Mutational analysis of a minibinder against an archaeal NAD(P)-dependent oxidoreductase

The target is an NAD(P)-dependent oxidoreductase from Candidatus Bathyarchaeota archaeon, or possibly one domain of it.

Target sequence: MTKLGILGLGKMGSAFALNLLLKGHEVHVYNRSKERLRELVAKGAIAHPSPYELGKSVDVVVTSLTDQDVVEIIVMGKDGALHGMKRGALWIEMSTIDPDASHQASKQRSQGSIGLMPQS

Starting binder sequence: PTPAERAAADVRELFIEELKARGFSDEEAERLAEPDVPENGVPRFRADDDELAARLYERLAERFQRQ

Predicted complex (target, then binder):
Amino acid sequence: MTKLGILGLGKMGSAFALNLLLKGHEVHVYNRSKERLRELVAKGAIAHPSPYELGKSVDVVVTSLTDQDVVEIIVMGKDGALHGMKRGALWIEMSTIDPDASHQASKQRSQGSIGLMPQS
Amino acid sequence: PTPAERAAADVRELFIEELKARGFSDEEAERLAEPDVPENGVPRFRADDDELAARLYERLAERFQRQ
Repeated sequence: MTKLGILGLGKMGSAFALNLLLKGHEVHVYNRSKERLRELVAKGAIAHPSPYELGKSVDVVVTSLTDQDVVEIIVMGKDGALHGMKRGALWIEMSTIDPDASHQASKQRSQGSIGLMPQS
Repeated sequence: PTPAERAAADVRELFIEELKARGFSDEEAERLAEPDVPENGVPRFRADDDELAARLYERLAERFQRQ
């Protein structure tokens, strides 16, 4: 059984976590706001006190976070989920487009942008 | 294969399907659907636009194997 972790319980992240629960998946959650955790825990989600603890407990981490700075703190930071994740785990980043984050010279990624325009 | 490896295959297949729907060739879609690997060695798939992310939100729960 795949253990799935969701970091970020905004509108899309909460809906996804709920969908996974309704389909019978083992779902682990973290969110800064505890109110969103309550609804999901009532439906069977397993809440964790930190991203790190969530990362230790799952096979796949899905991030549904608002911007790259939040991803860097919650996932890659000192107590971030990535440091808890086991070898062989997987990270799926469901962040929205980050056109503003691209000017942070995201490795000049904007020149070779994903979302690619060869046909458009 | 491990649960994470199965999930990765599912995500990669969905990425390839979406890229081909946008007109990329099979070879381009396969190359662009490869995960990157940040410092700790955990592969990362990154939805890079709103439509790709929405497609994954809709389809991944169905593609992940229930036990």

All structures and outcomes described here are computed predictions, and none comes from an experiment.

The first variant has threonine in place of Asp49, in the loop after the binder's strand, and ranks far lower than the starting design, which remains the incumbent. Asp49 only grazes target Gly115, yet the variant cannot be placed reliably on the target. So slight a contact does not explain the loss.

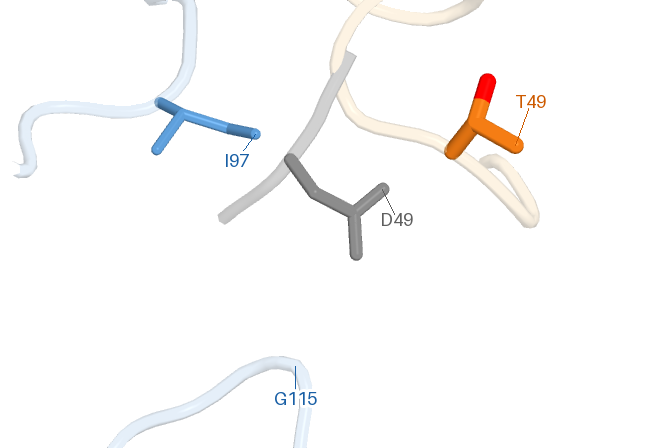
Threonine in place of Asp49, overlaid on the earlier pose, with the old side chain gray, the new one orange and target Ile97 and Gly115 blue. Dashes in these pictures mark polar contacts in a single prediction; the text counts only contacts that most of the models share.

Asparagine in place of Pro43, in the binder's strand, is predicted to destabilize the complex severely. The backbone of Pro43 hydrogen-bonds to that of target Trp91, whereas Asn43 pairs with target Glu93 in a different pose. This suggests that position 43 helps set the register between the binder and target strands.

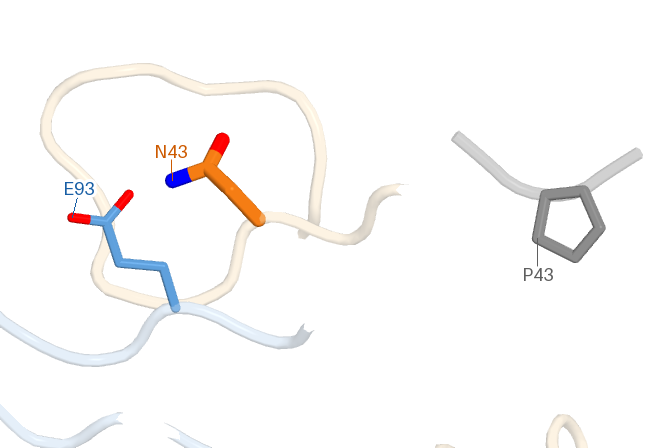
Asparagine in place of Pro43 near target Glu93, with the earlier binder overlaid on the new pose.

A variant with tryptophan in place of Arg22, glycine in place of Pro43 and leucine in place of Ala61 is predicted to bind far worse. No dependable pose emerges. In the incumbent, Arg22 of the first helix brushes target Gly115, while Ala61 of the third sits against target Leu20 and Lys23. Leucine may crowd that site, or glycine may loosen the strand, but the effects cannot be separated.

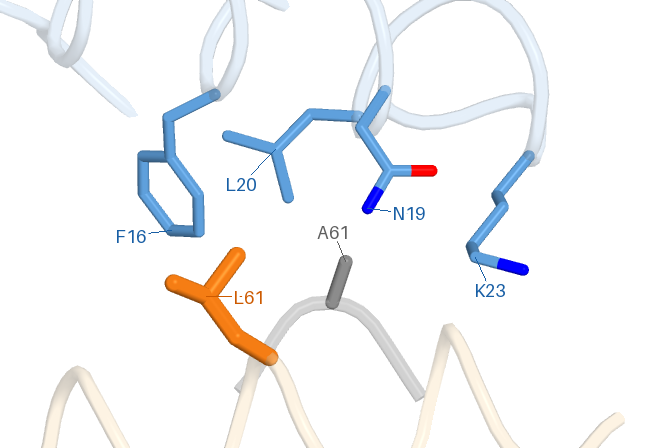
Leucine in place of Ala61, overlaid on the earlier pose beside target Phe16, Asn19, Leu20 and Lys23.

Tyrosine in place of Pro3, in the first helix, is predicted to impair binding. Proline rests on target Thr2 and Asp59, and tyrosine lies against Met1 instead. Despite new contacts elsewhere, binder Ala8 and Phe45 both lose target Leu90, so the larger ring may disturb packing beyond its own site.

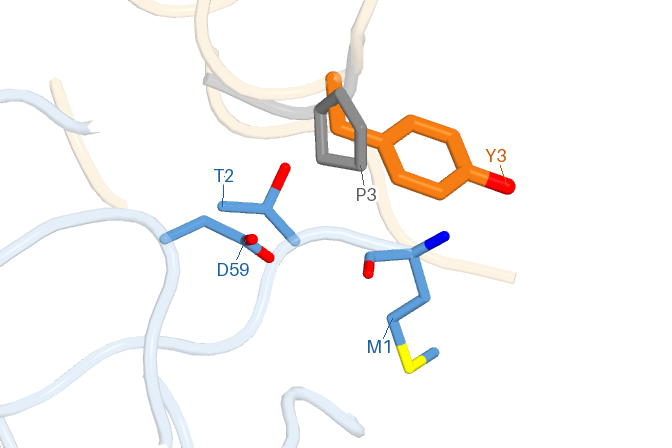
Tyrosine in place of Pro3, with target Met1, Thr2 and Asp59.

Together, lysine in place of Pro43, isoleucine in place of Ala47 and arginine in place of Gln65 are predicted to stabilize the complex, and this variant becomes the incumbent. Lys43 keeps the backbone bond to target Trp91 and adds one to Ala89. Ile47 retains its contacts with target Glu93 and Met94 and also pairs with Ser95. Binder Gly41 now pairs with target Gly88, and Arg65 takes over from Ala61 in bonding to target His25. Longer strand pairing plausibly accounts for the gain, although no single mutation can be credited.

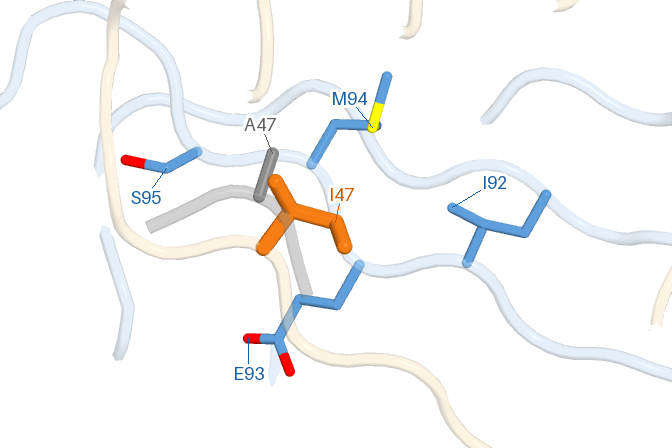
Isoleucine in place of Ala47, with target Ile92, Glu93, Met94 and Ser95.

Isoleucine in place of Pro3, aspartate in place of Glu27 and proline in place of Lys43 are predicted to be tolerated, with about the same rank, so the incumbent stays. Ile3 keeps target Thr2 and Asp59 and adds Met1, while binder position 27, in the second helix, makes no lasting contact in either form. Pro43 gives up the bond to target Ala89 but lies against Leu90. Lysine therefore seems dispensable here, unless the other mutations compensate.

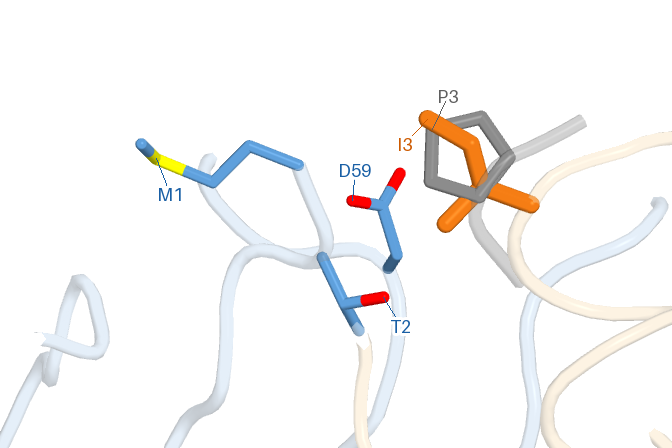
Isoleucine in place of Pro3, with target Met1, Thr2 and Asp59.

With isoleucine in place of Val42, glutamine in place of Lys43 and glutamine in place of Ala61, the binder ranks far lower. It adopts another pose, in which Ile42 leaves target Leu82, Met85 and Leu90, and Gln61 loses target Phe16 and Asn19. Gln43 pairs with target Glu93, as Asn43 did, which points to a similar slip in register without establishing which mutation causes it.

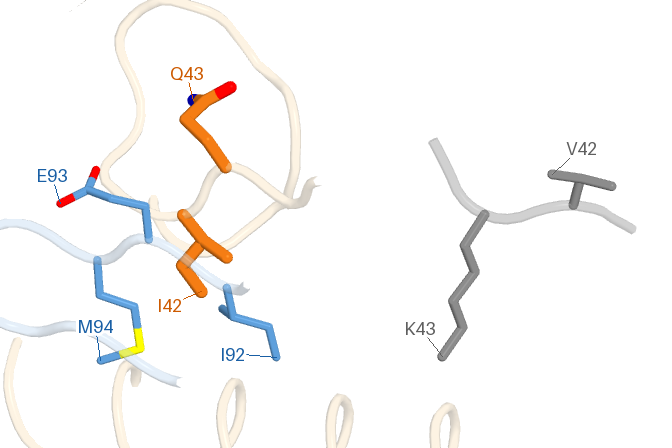
Isoleucine in place of Val42 and glutamine in place of Lys43 near target Ile92, Glu93 and Met94, with the earlier binder overlaid on the new pose.

Phenylalanine in place of Leu60, in the third helix, is predicted to be highly damaging. Leucine nestles against target Phe16, whereas the variant has no well-defined position on the target. Both side chains are hydrophobic, so the likely difficulty is fitting a larger, rigid ring into this space.

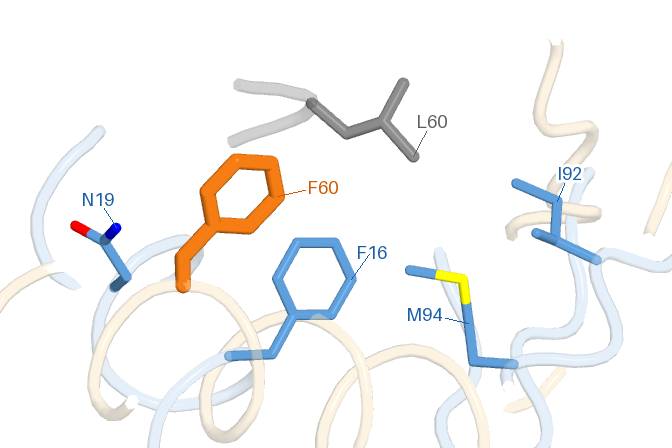
Phenylalanine in place of Leu60, overlaid on the earlier pose beside target Phe16, Asn19, Ile92 and Met94.

A variant carrying lysine in place of Val42, leucine in place of Asp48 and serine in place of Ala61 ranks about level with the incumbent and is not kept. Lys42 still lies along target Leu82 and Met85 and also hydrogen-bonds to their backbones, while Ser61 bonds to target Asn19. These gains may be offset by the loss of bonds from binder Asp48 to target Ser113 and from binder Asn40 to target Leu82.

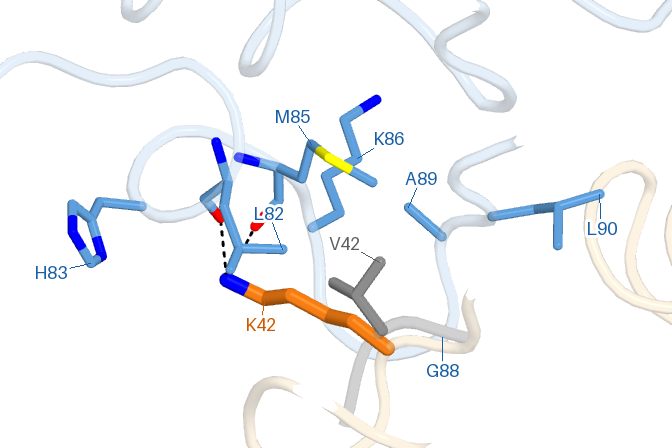
Lysine in place of Val42, with target Leu82, His83, Met85, Lys86 and Leu90.

Proline in place of Asp50, at the start of the third helix, is predicted to improve binding and is carried forward in the new incumbent. The residue's contact moves from target Thr96 to the hydrophobic Ile97. Binder Phe24 also gains target Pro118, and binder Ala61 trades target Phe16 for Leu20 and His25. Proline suits the first turn of a helix and offers a nonpolar ring, and either property could contribute.

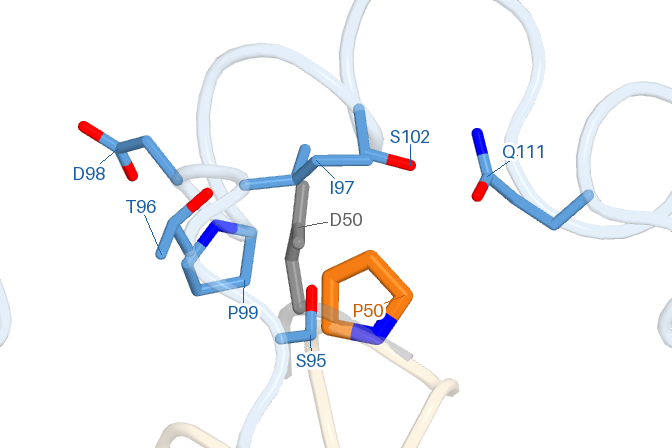
Proline in place of Asp50, with target Ser95, Thr96, Ile97 and Pro99.

Valine in place of Ala7, tyrosine in place of Pro38 and glutamate in place of Asp49 give a variant predicted to bind worse. Val7, in the first helix, meets target Val60 and Leu90 more fully, and the loop residue Tyr38 adds target Leu82 to Trp91. Glu49 remains peripheral. However, the pose shifts, separating binder Pro3 from target Asp59 and binder Phe24 from target Pro118. The added bulk may buy local packing at the expense of overall fit.

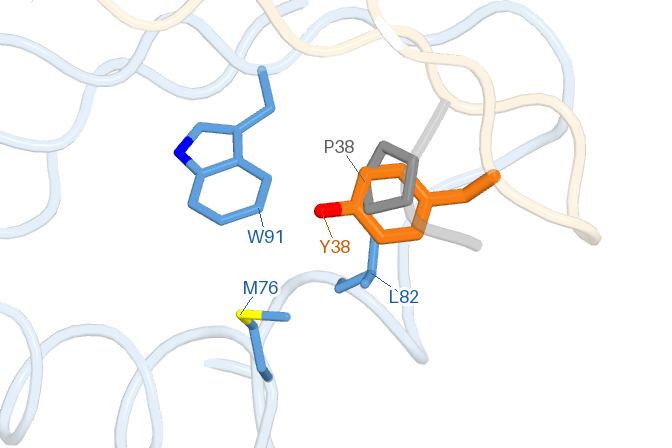
Tyrosine in place of Pro38, with target Met76, Leu82 and Trp91.

Asparagine in place of Arg46, tyrosine in place of Phe64 and aspartate in place of Arg65 are predicted to destabilize the complex greatly. Neutral Asn46 cannot keep the strand's salt bridge to target Glu93, and in the shifted pose binder Arg44 loses its bridge too. In the third helix, Tyr64 lies on target His25 rather than Leu4, while binder position 65 stays marginal. Lost charge pairing is a plausible cause, though a hydroxyl at a hydrophobic site could also matter.

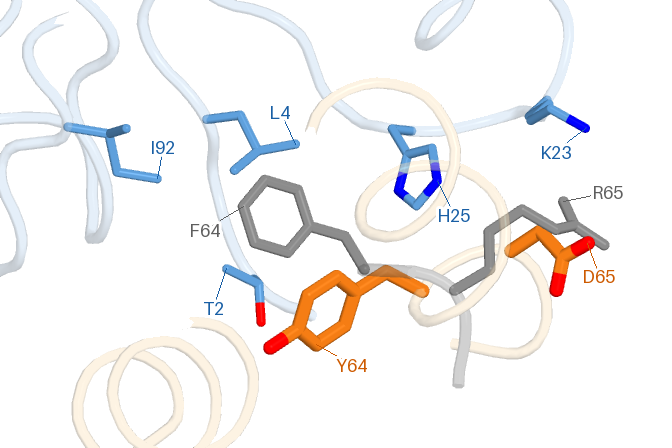
Tyrosine in place of Phe64 and aspartate in place of Arg65, with target Leu4, Lys23 and His25.

The variant with tyrosine in place of Arg22, isoleucine in place of Arg44 and tryptophan in place of Tyr57 ranks lower. Tyr22 has no persistent partner, and Ile44 stays on target Trp91 but forfeits the salt bridge to Glu93. In the third helix, Trp57 extends its packing to target Val62 and Ile97 but lacks tyrosine's hydrogen bonds to target Ser64 and the Ser95 backbone. The pose shifts, and the extra nonpolar contact apparently fails to repay these losses.

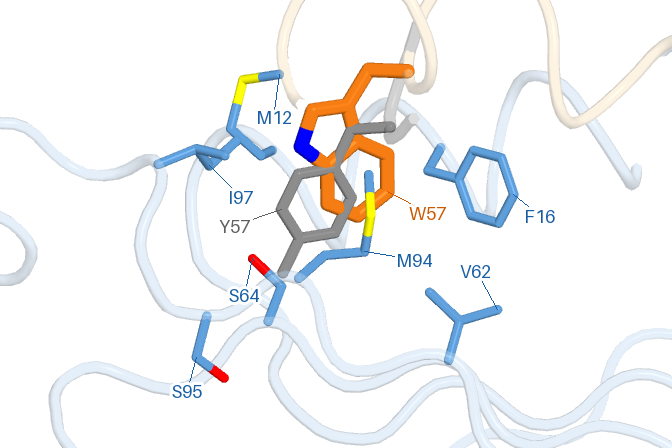
Tryptophan in place of Tyr57, with target Met12, Phe16, Val62, Ser64, Met94, Ser95 and Ile97.

Tyrosine in place of Asp49, isoleucine in place of Ala53 and tryptophan in place of Tyr57 are predicted to impair binding sharply. Tyr49 finds no stable contact, Ile53 only skims target Ser95 where alanine sat closely, and Trp57 again lacks the hydrogen bonds. Binder Leu56 also loses target Met94. Because the preceding variant shares Trp57, the steeper drop may reflect position 49 or 53.

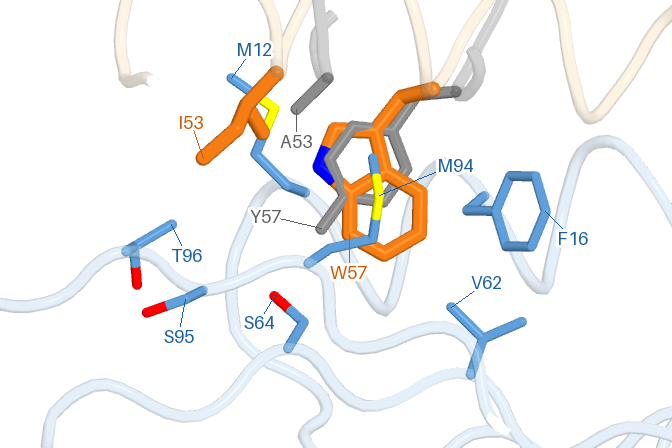
Tryptophan in place of Tyr57 and isoleucine in place of Ala53, with target Met12, Phe16, Ser64, Met94 and Ser95.

Tyrosine in place of Phe24, in the loop after the first helix, is predicted to be tolerated without clear benefit, leaving the incumbent unchanged. Phenylalanine covers target Leu116, Met117 and Pro118, whereas tyrosine holds none of them consistently. This patch therefore seems to contribute little.

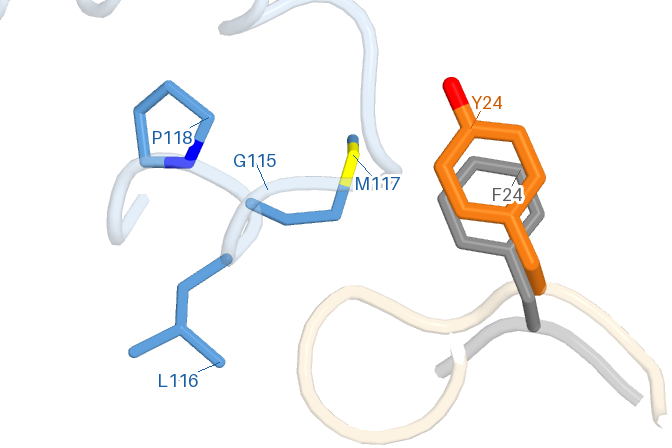
Tyrosine in place of Phe24, with target Gly115, Leu116, Met117 and Pro118.

Methionine in place of Phe24, proline in place of Ile47 and threonine in place of Asp49 are predicted to be damaging. Met24 loses the patch around target Leu116, and Thr49 just reaches target Ile97. Pro47 also meets Ile97, but loses packing on target Met94 and backbone pairing with target Glu93 and Ser95. Proline has no amide hydrogen to donate, which fits this loss, although Thr49 was unfavorable alone and may share responsibility.

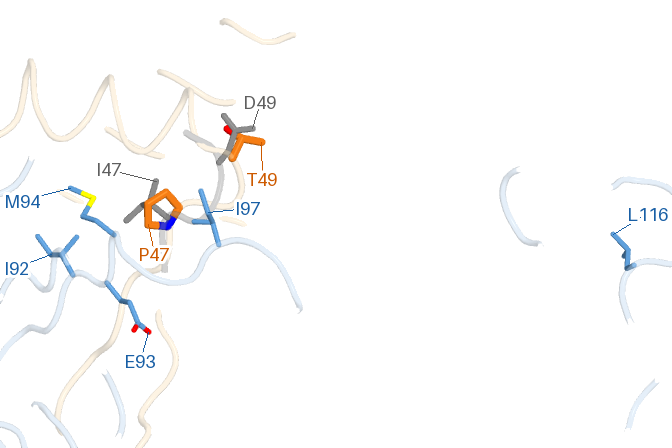
Proline in place of Ile47 and threonine in place of Asp49, with target Glu93, Met94, Ile97 and Leu116.

The best design overall has lysine in place of Pro43, isoleucine in place of Ala47, proline in place of Asp50 and arginine in place of Gln65. It ranks far higher than the starting design, and its interface is predicted with confidence.

Final binder sequence: PTPAERAAADVRELFIEELKARGFSDEEAERLAEPDVPENGVKRFRIDDPELAARLYERLAERFRRQ

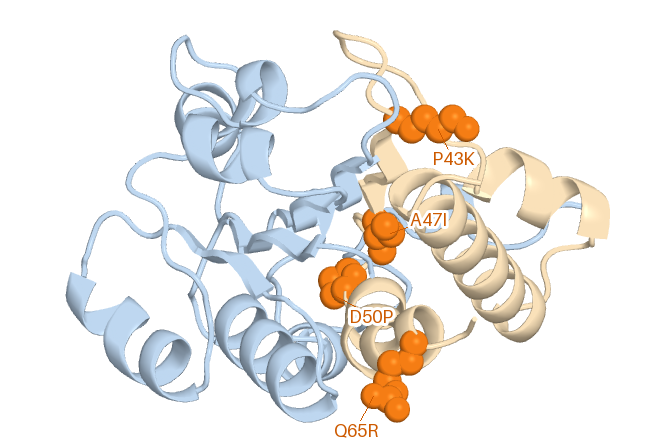
The final complex, with the target pale blue, the binder pale orange and the side chains that differ from the start as orange spheres.

For this target, the predictions favor a binder whose residues 41 to 47 pair through their backbone with target Gly88 to Ser95. Arginines at binder positions 44 and 46 complement target Glu93, while hydrophobic side chains at 45 and 47 cover target Leu90 and Met94. In the third helix, the preferred residues are proline at 50 against target Ile97, tyrosine at 57 for both packing and hydrogen bonding, leucine at 60 against target Phe16 and phenylalanine at 64 against target Leu4. Small residues appear to suit 53 and 61. Among these side-chain preferences, only those at 50 and 60 rest on single mutations.

The predictions leave room for isoleucine at binder position 3, tyrosine at 24, lysine at 42 and either proline or lysine at 43. They disfavor tyrosine at 3, asparagine at 43, threonine at 49 and phenylalanine at 60, as well as combinations that shorten the strand pairing, remove its salt bridges or add bulk that displaces the binder.